# Reading a minibinder interface on an ImmA/IrrE metallo-endopeptidase

The target was an ImmA/IrrE family metallo-endopeptidase from Bacillaceae, with this sequence: MKYIHTHREEYVMSFYKKLNIQQPREIIPSDIAQALHIYIKYHDKPSNFQCVGRYKAIMLQQGLPREEERLHFFHELGHLLRHAGSQLFMPNEFTELQEWDANHFQFYAAMPWHMMRQFDFQSITIVEELSDSFQVPPSFAERKLAFVLHKAQEYQAHLNDTYDYKNTYHLKEQFITDKQAYYED

The starting design was a 67-residue minibinder: NDIEIYLGSGGRSMTDEEYLEQLEELLENLKEFMKKLKDKDDKDELKRYMEVVYKEYEKLKKKIKNR

Backbone model:
Amino acid sequence: MKYIHTHREEYVMSFYKKLNIQQPREIIPSDIAQALHIYIKYHDKPSNFQCVGRYKAIMLQQGLPREEERLHFFHELGHLLRHAGSQLFMPNEFTELQEWDANHFQFYAAMPWHMMRQFDFQSITIVEELSDSFQVPPSFAERKLAFVLHKAQEYQAHLNDTYDYKNTYHLKEQFITDKQAYYED
Amino acid sequence: NDIEIYLGSGGRSMTDEEYLEQLEELLENLKEFMKKLKDKDDKDELKRYMEVVYKEYEKLKKKIKNR
Repeated sequence: MKYIHTHREEYVMSFYKKLNIQQPREIIPSDIAQALHIYIKYHDKPSNFQCVGRYKAIMLQQGLPREEERLHFFHELGHLLRHAGSQLFMPNEFTELQEWDANHFQFYAAMPWHMMRQFDFQSITIVEELSDSFQVPPSFAERKLAFVLHKAQEYQAHLNDTYDYKNTYHLKEQFITDKQAYYED
Repeated sequence: NDIEIYLGSGGRSMTDEEYLEQLEELLENLKEFMKKLKDKDDKDELKRYMEVVYKEYEKLKKKIKNR
């Protein structure tokens, strides 16, 4: 099964490949944080991040279920890897864009495609298998599975349209546009 | 002017009192990080960052007191 990946999804897969993380059991927040020189701390507040020069920390809300705490880690990591500026002094529209980006980083990083593709999507227990392997809530795994299946359907429809168009109109090599880039998440 | 301080809001909306608590937590964490630094130039750089954070903390504290 194949689909066209967005720049954000490619970023995440490249990130894992550089760290030599290729299996779900190797996605260990404390190991990732240590490799990146990021402190993990717990507090009685909503999760957030801190970055001051070389100091980087992820502050995780205490008392969350393990699977939910894991998602919070990836959300804040997205901020530390991808965002500049303090949200405290930003216009709301820019903060919303950063939160949207961090949520997409979380979505790709908690269940990366290069690890998901190893599963049998025809299994009647696939959502449970994904949830257990990636240590995410079943609802999260269900949502990610639906996303992947939809993207694969879109890609197949795109291939059929490209093939028919070439055969019908005898188009040159510049047929392919980057149309999938406009449907980024 | 080249001091890079990035703080998460935990979302889009935060009261002044919540921001003050974040700045207090940051200052405490920076003091802990200072103890781990060995190089004098690194310590001096962090001291400059901490001074900026402390000034923002005091400014916000006065704002809350004067409301």

The site centered on target strand residues F49 to V52, with Y39, K41, H43 and Y55 nearby. A short binder strand paired with the backbone of F49 and C51, the binder's first helix lay across the neighboring side chains, and its second helix reached V52, G53 and R54.

Every structure and binding outcome here was predicted by computation, not measured. Each step was compared with the incumbent, the best design up to that point.

## The binder's strand and first helix

In step 1, replacing Y with L at position 6 left the binder about as potent as the starting design in the prediction. On the strand, leucine kept the backbone hydrogen bond to target C51 and the packing against C51 and G85, losing only A84. Backbone pairing needs no particular side chain, which may explain the tolerance.

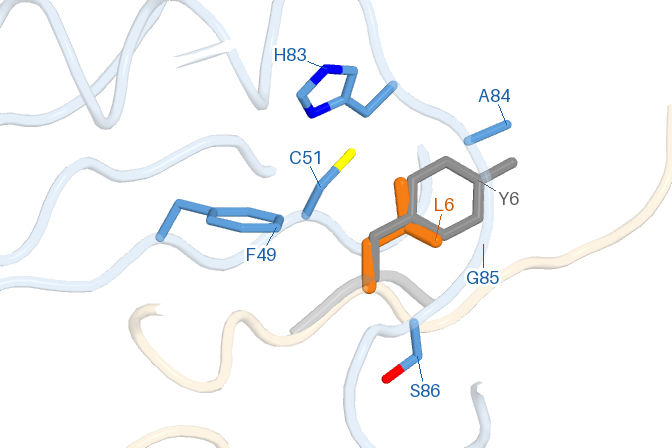
Y to L at position 6 near target C51, A84 and G85, with the old side chain gray, the new one orange and target residues blue. Here and below, any dashes link polar atoms that lie close in one sampled model; the discussion ignores those that don't recur across predictions.

Step 2, L to K at position 30, was expected to weaken binding. This first-helix leucine had rested against target V52 and Y55, whereas lysine found no stable contact, and binder I5 and L26 also lost V52. New salt bridges from binder E25 and E28 to target K41 did not compensate. A charged group probably suited this nonpolar patch poorly.

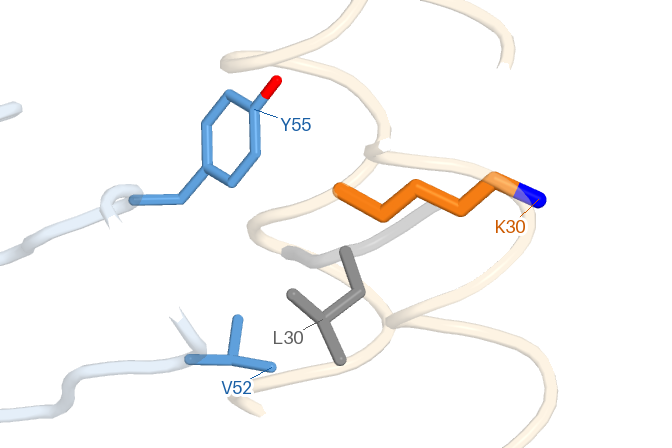
L to K at position 30, beside target V52 and Y55.

Step 3 replaced N with G at position 29, and the computed outcome was essentially no change. The asparagine had hydrogen-bonded to target Q50 and Y55 and leaned on K41 and Y55; glycine only grazed the latter pair. Either those interactions added little, or new contacts elsewhere, including binder Y19 against target F89, offset their loss.

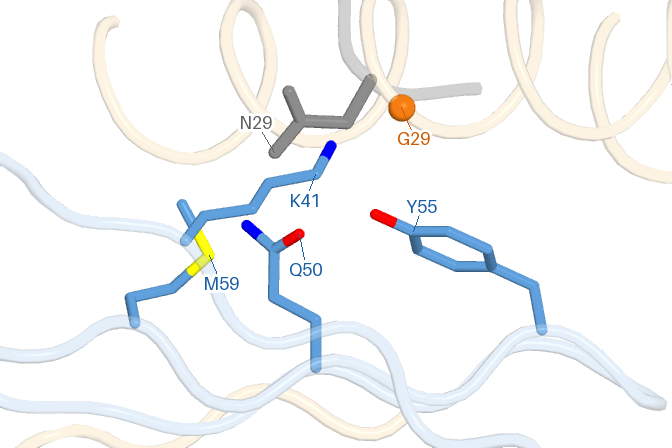
N to G at position 29, with target K41, Q50 and Y55.

Modeling suggested that in step 4, upon E to S at position 25 and L to S at position 26, the binder lost much of its affinity. No reliable bound arrangement emerged. E25 had hydrogen-bonded to target H43 and touched M59, while L26 had nestled against Q50, V52 and Y55. Small polar serines probably could not cover that surface, though neither replacement could be blamed individually.

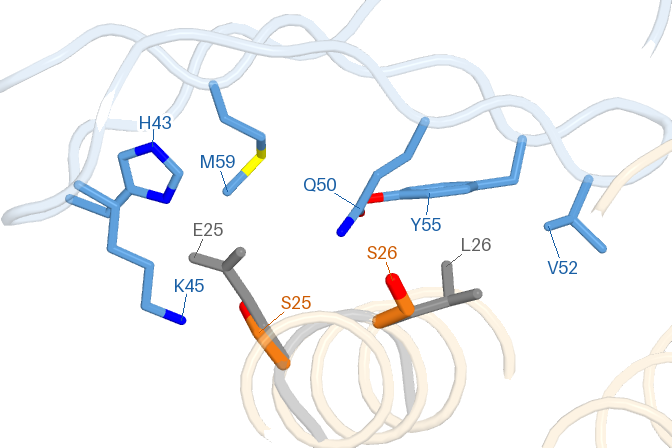
E to S at position 25 and L to S at position 26, overlaid on the earlier design's pose near target H43, Q50, V52 and Y55.

In step 5, L to E at position 30 rendered the binder far less potent than the incumbent in the prediction. The complex could not be placed with confidence, so there were no new contacts to read. Burying a carboxylate where leucine had met target V52 and Y55 would plausibly cost hydration without supplying a charged partner.

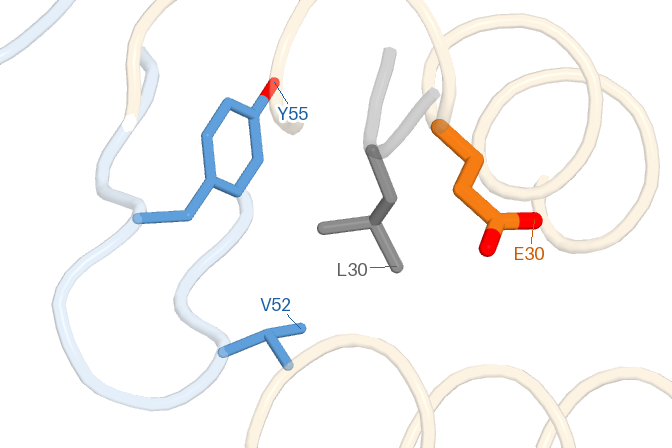
L to E at position 30, overlaid on the earlier design's pose beside target V52 and Y55.

Step 6, E to D at position 21, was expected to leave binding as it was. The glutamate, in the first helix, had only brushed target K45, and aspartate formed a salt bridge with it. Such pairs often yield little at an exposed edge, where water competes for both charges.

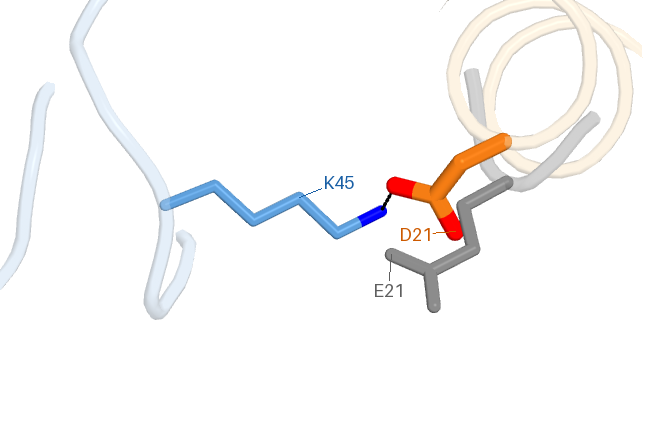
E to D at position 21, with target K45.

Step 7 replaced L with D at position 30, and the modeled outcome was a decline. Aspartate lost target Y55 and scarcely reached V52, while binder E32 lost its salt bridge to K41. Charges of both signs had now fared worse than leucine, suggesting a need for nonpolar bulk. The contacts did not explain why glutamate had cost more than aspartate.

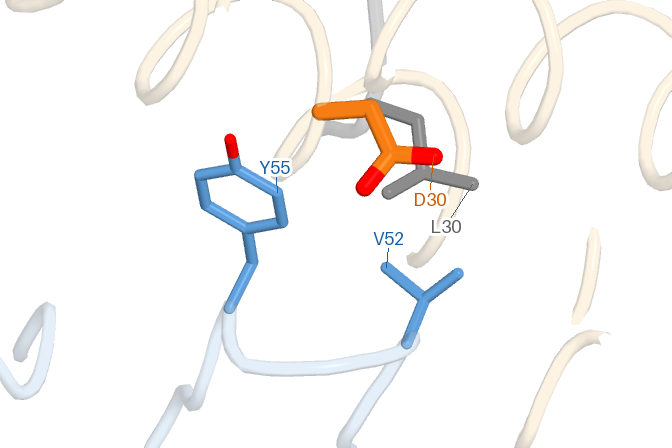
L to D at position 30, beside target V52 and Y55.

## The loops flanking the strand

Modeling suggested that in step 8, upon S to G at position 9, the binder gained affinity. This design became the incumbent. Serine, just past the strand, had hydrogen-bonded to target Q87, whereas glycine only skimmed Q87 and E99. Binder L7 also lost its backbone bond to Q87, so the contacts did not explain the gain. Glycine may have allowed a more comfortable turn out of the strand.

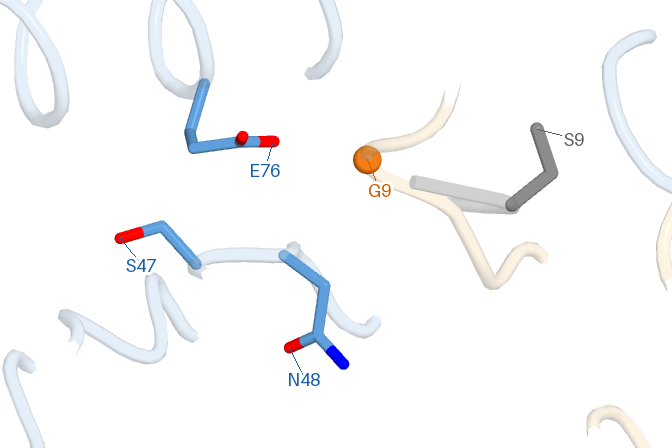
S to G at position 9 near target S47, N48 and E76, with the old binder overlaid on the new pose.

In step 9, E to K at position 4 together with I to V at position 5 left predicted potency about equal to the incumbent's. Position 4, in the opening loop, stayed at the fringe of target C51, V52 and G53. On the strand, valine settled against V52, which isoleucine had only brushed, but the pair earned no place in the incumbent.

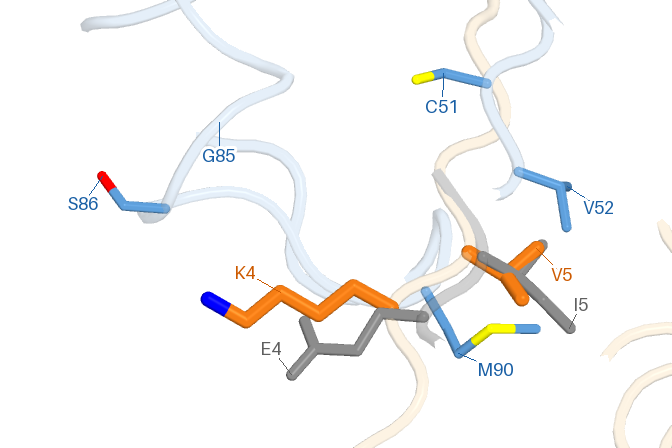
E to K at position 4 and I to V at position 5, near target C51, V52 and S86.

## The two helices and the loops at the rim

Step 10, Y to H at position 49, was expected to leave binding about the same. This second-helix tyrosine had lain against target V52 and G53 and hydrogen-bonded to the backbone of R54. Histidine retained only V52, which binder L30 lost and I5 regained. A smaller ring apparently sufficed amid this reshuffling.

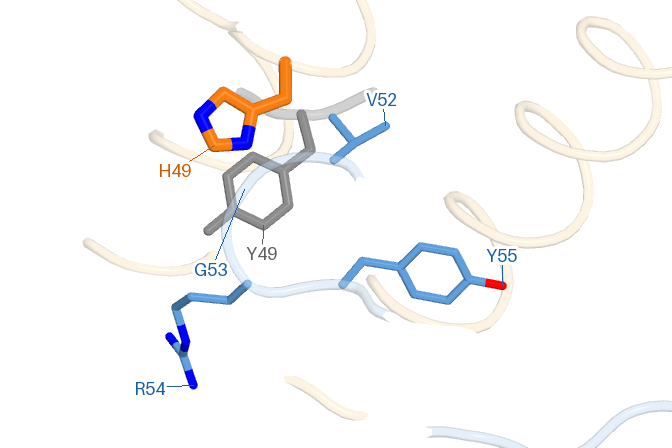
Y to H at position 49, with target V52, G53 and R54.

Step 11 replaced R with H at position 12 and F with H at position 33, and the computed outcome was an improvement. Both were carried forward, joining G9. Loop position 12 remained marginal to target T95. In the first helix, H33 kept phenylalanine's packing against target Y39 and Y55 and added a hydrogen bond to Y39, as a ring bearing polar nitrogens can. Binder Y6 also gained a bond to the backbone of target G85. H33 offered a plausible explanation, but it was not tested alone.

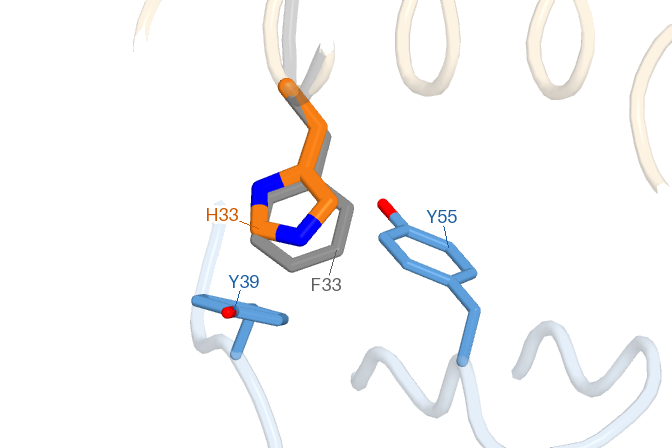
F to H at position 33, with target Y39 and Y55.

Modeling suggested that in step 12, upon S to A at position 13 and E to Q at position 25, the binder retained its affinity. Loop position 13 hardly met the target with either residue. Glutamine lost some packing against target H43 but preserved the hydrogen bond, suggesting that a negative charge was unnecessary there.

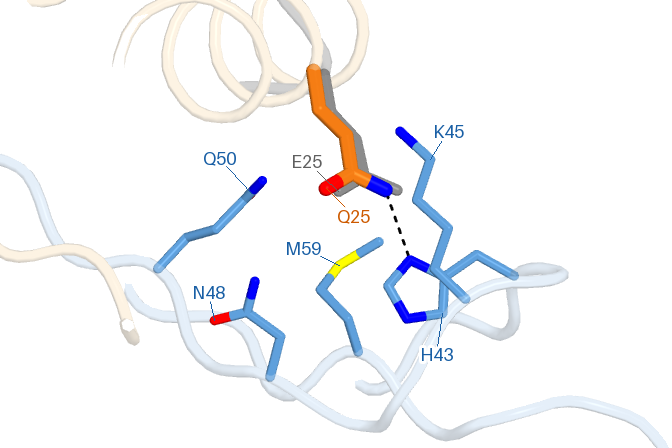
E to Q at position 25, with target H43, K45 and Q50.

In step 13, E to K at position 4, on its own, left the binder about equally potent in the prediction. Both residues merely skirted target C51, V52 and G53, so reversing the charge probably had little to act on.

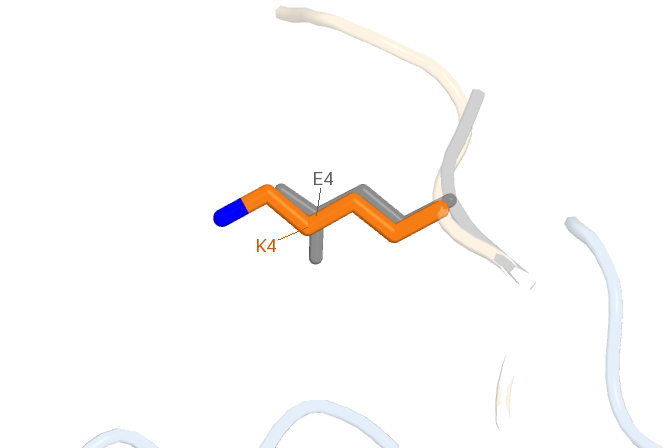
E to K at position 4, with no target residue near enough to be drawn.

Step 14, combining E to K at position 4 with S to P at position 13, was expected to leave binding much as it was. Lysine again stayed peripheral, and proline only grazed target T95. Binder Y6 lost its hydrogen bond to target G85 at no evident cost.

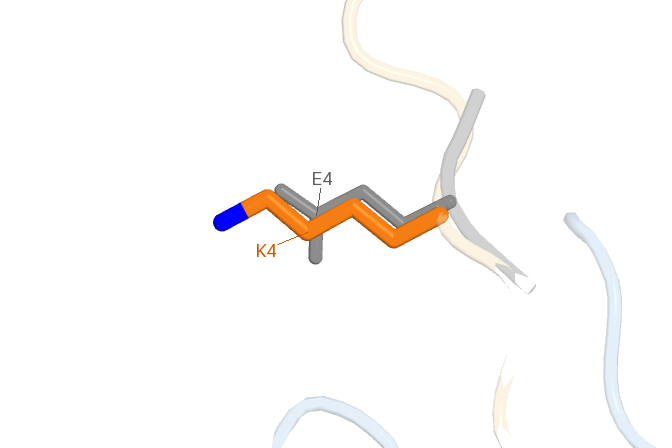
E to K at position 4, with no target residue within drawing range.

Step 15 replaced I with P at position 3 and Q with M at position 22, and the predicted outcome was a decline. In the opening loop, proline lost isoleucine's faint contact with target V52 and G53. In the first helix, methionine brushed N48 and Q50 as glutamine had. Although some contacts formed elsewhere, binder L26 lost target Y55 and Y49 lost its bond to R54. The cause may have been a shift in seating, attributable to neither replacement alone.

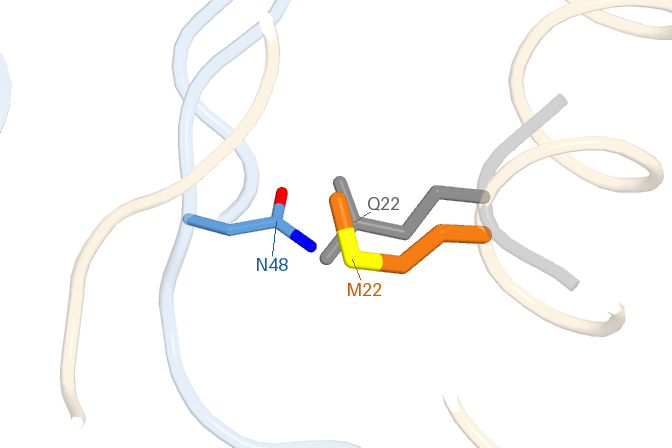
Q to M at position 22, beside target N48.

Modeling suggested that in step 16, upon S to P at position 13 alone, the binder kept its affinity. Proline rested against target N92, which serine had only skimmed. The loop seemed to accommodate the rigid ring without profiting from the extra contact.

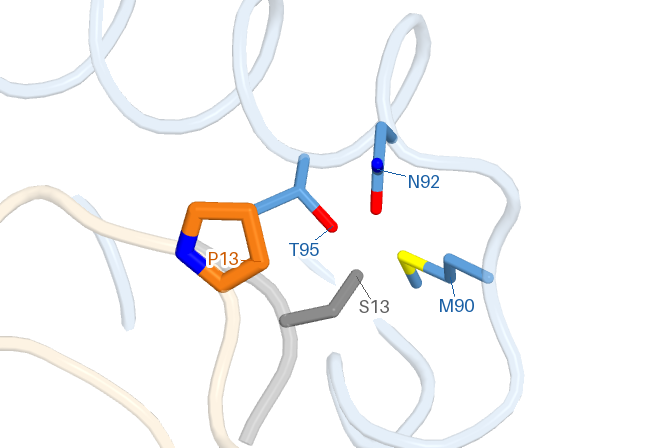
S to P at position 13, with target M90, N92 and T95.

In step 17, G to S at position 10 together with H to F at position 33 made the binder less potent in the prediction. Glycine had made no lasting contact, while serine brought the loop lightly against target P46, S47, H75, E76 and E99. Phenylalanine kept the packing against Y39 and Y55 but could not hydrogen-bond to Y39, and binder Y49 and V53 lost contacts too. This fitted a benefit from H33, although the serine could equally have been responsible.

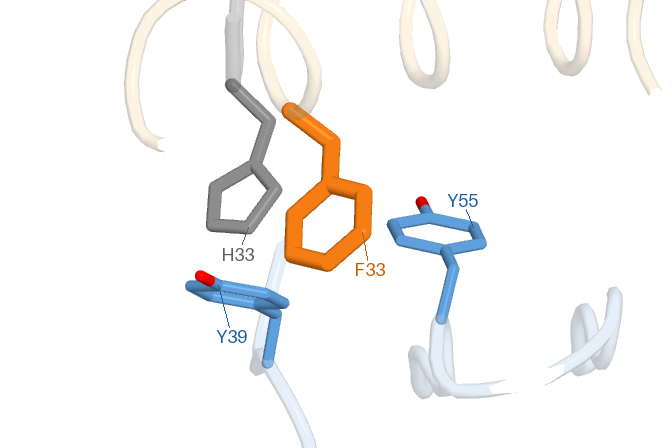
H to F at position 33, with target Y39 and Y55.

Step 18, V to M at position 53 of the binder, was expected to weaken binding. Both side chains reached target V52 from the second helix, but with methionine, binder Y49 lost target Y55 and its bond to the backbone of R54. The longer side chain may have nudged the helix out of place.

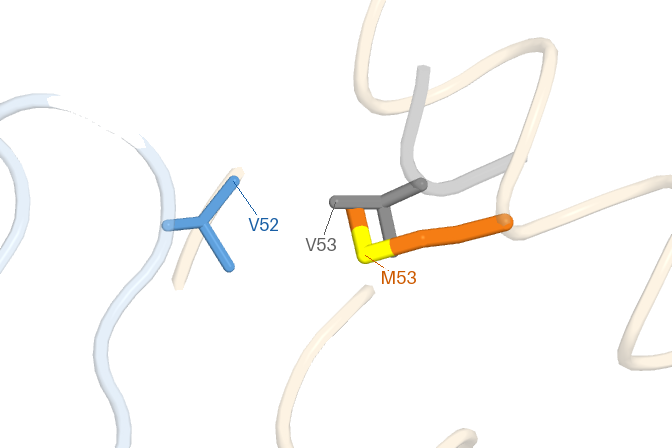
V to M at binder position 53, beside target V52.

## The whole interface

The best design came from step 11 and carried S to G at position 9, R to H at position 12 and F to H at position 33. It was predicted to bind far better than the starting design, with a confidently modeled interface.

Its sequence was: NDIEIYLGGGGHSMTDEEYLEQLEELLENLKEHMKKLKDKDDKDELKRYMEVVYKEYEKLKKKIKNR

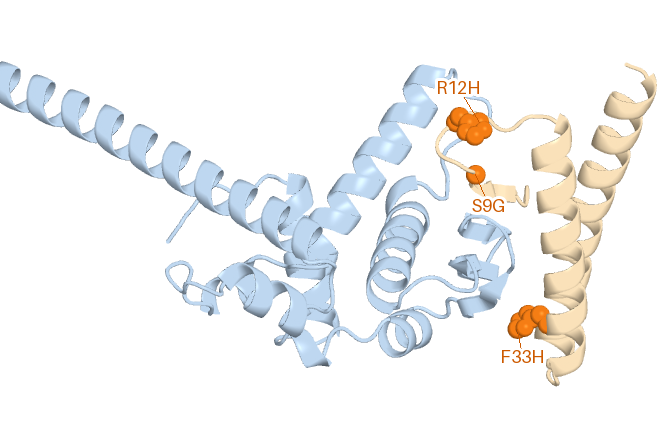
The final complex, with the target pale blue, the binder pale orange and side chains differing from the start as orange spheres.

The predictions favored a binder that paired its backbone at positions 6 and 8 with target C51 and F49, and covered target V52 with L26, L30, Y49 and a compact V53. Nonpolar bulk at position 30 had the clearest support. Around that patch, they favored a hydrogen-bonding side chain at 25 for target H43, glycine at 9 and, less certainly, a polar ring at 33 for target Y39. Binder E21, E32 and E45 formed salt bridges with target K45, K41 and R54, though their worth was not established. Positions 4, 6, 13, 21, 29 and 49 tolerated the replacements tried.

The predictions disfavored charge at position 30, serines at both 25 and 26, and methionine at 53. They also disfavored proline at 3 with methionine at 22, and serine at 10 with phenylalanine at 33. Above all, they favored keeping the nonpolar surface of target V52 and Y55 covered over adding contacts at the rim.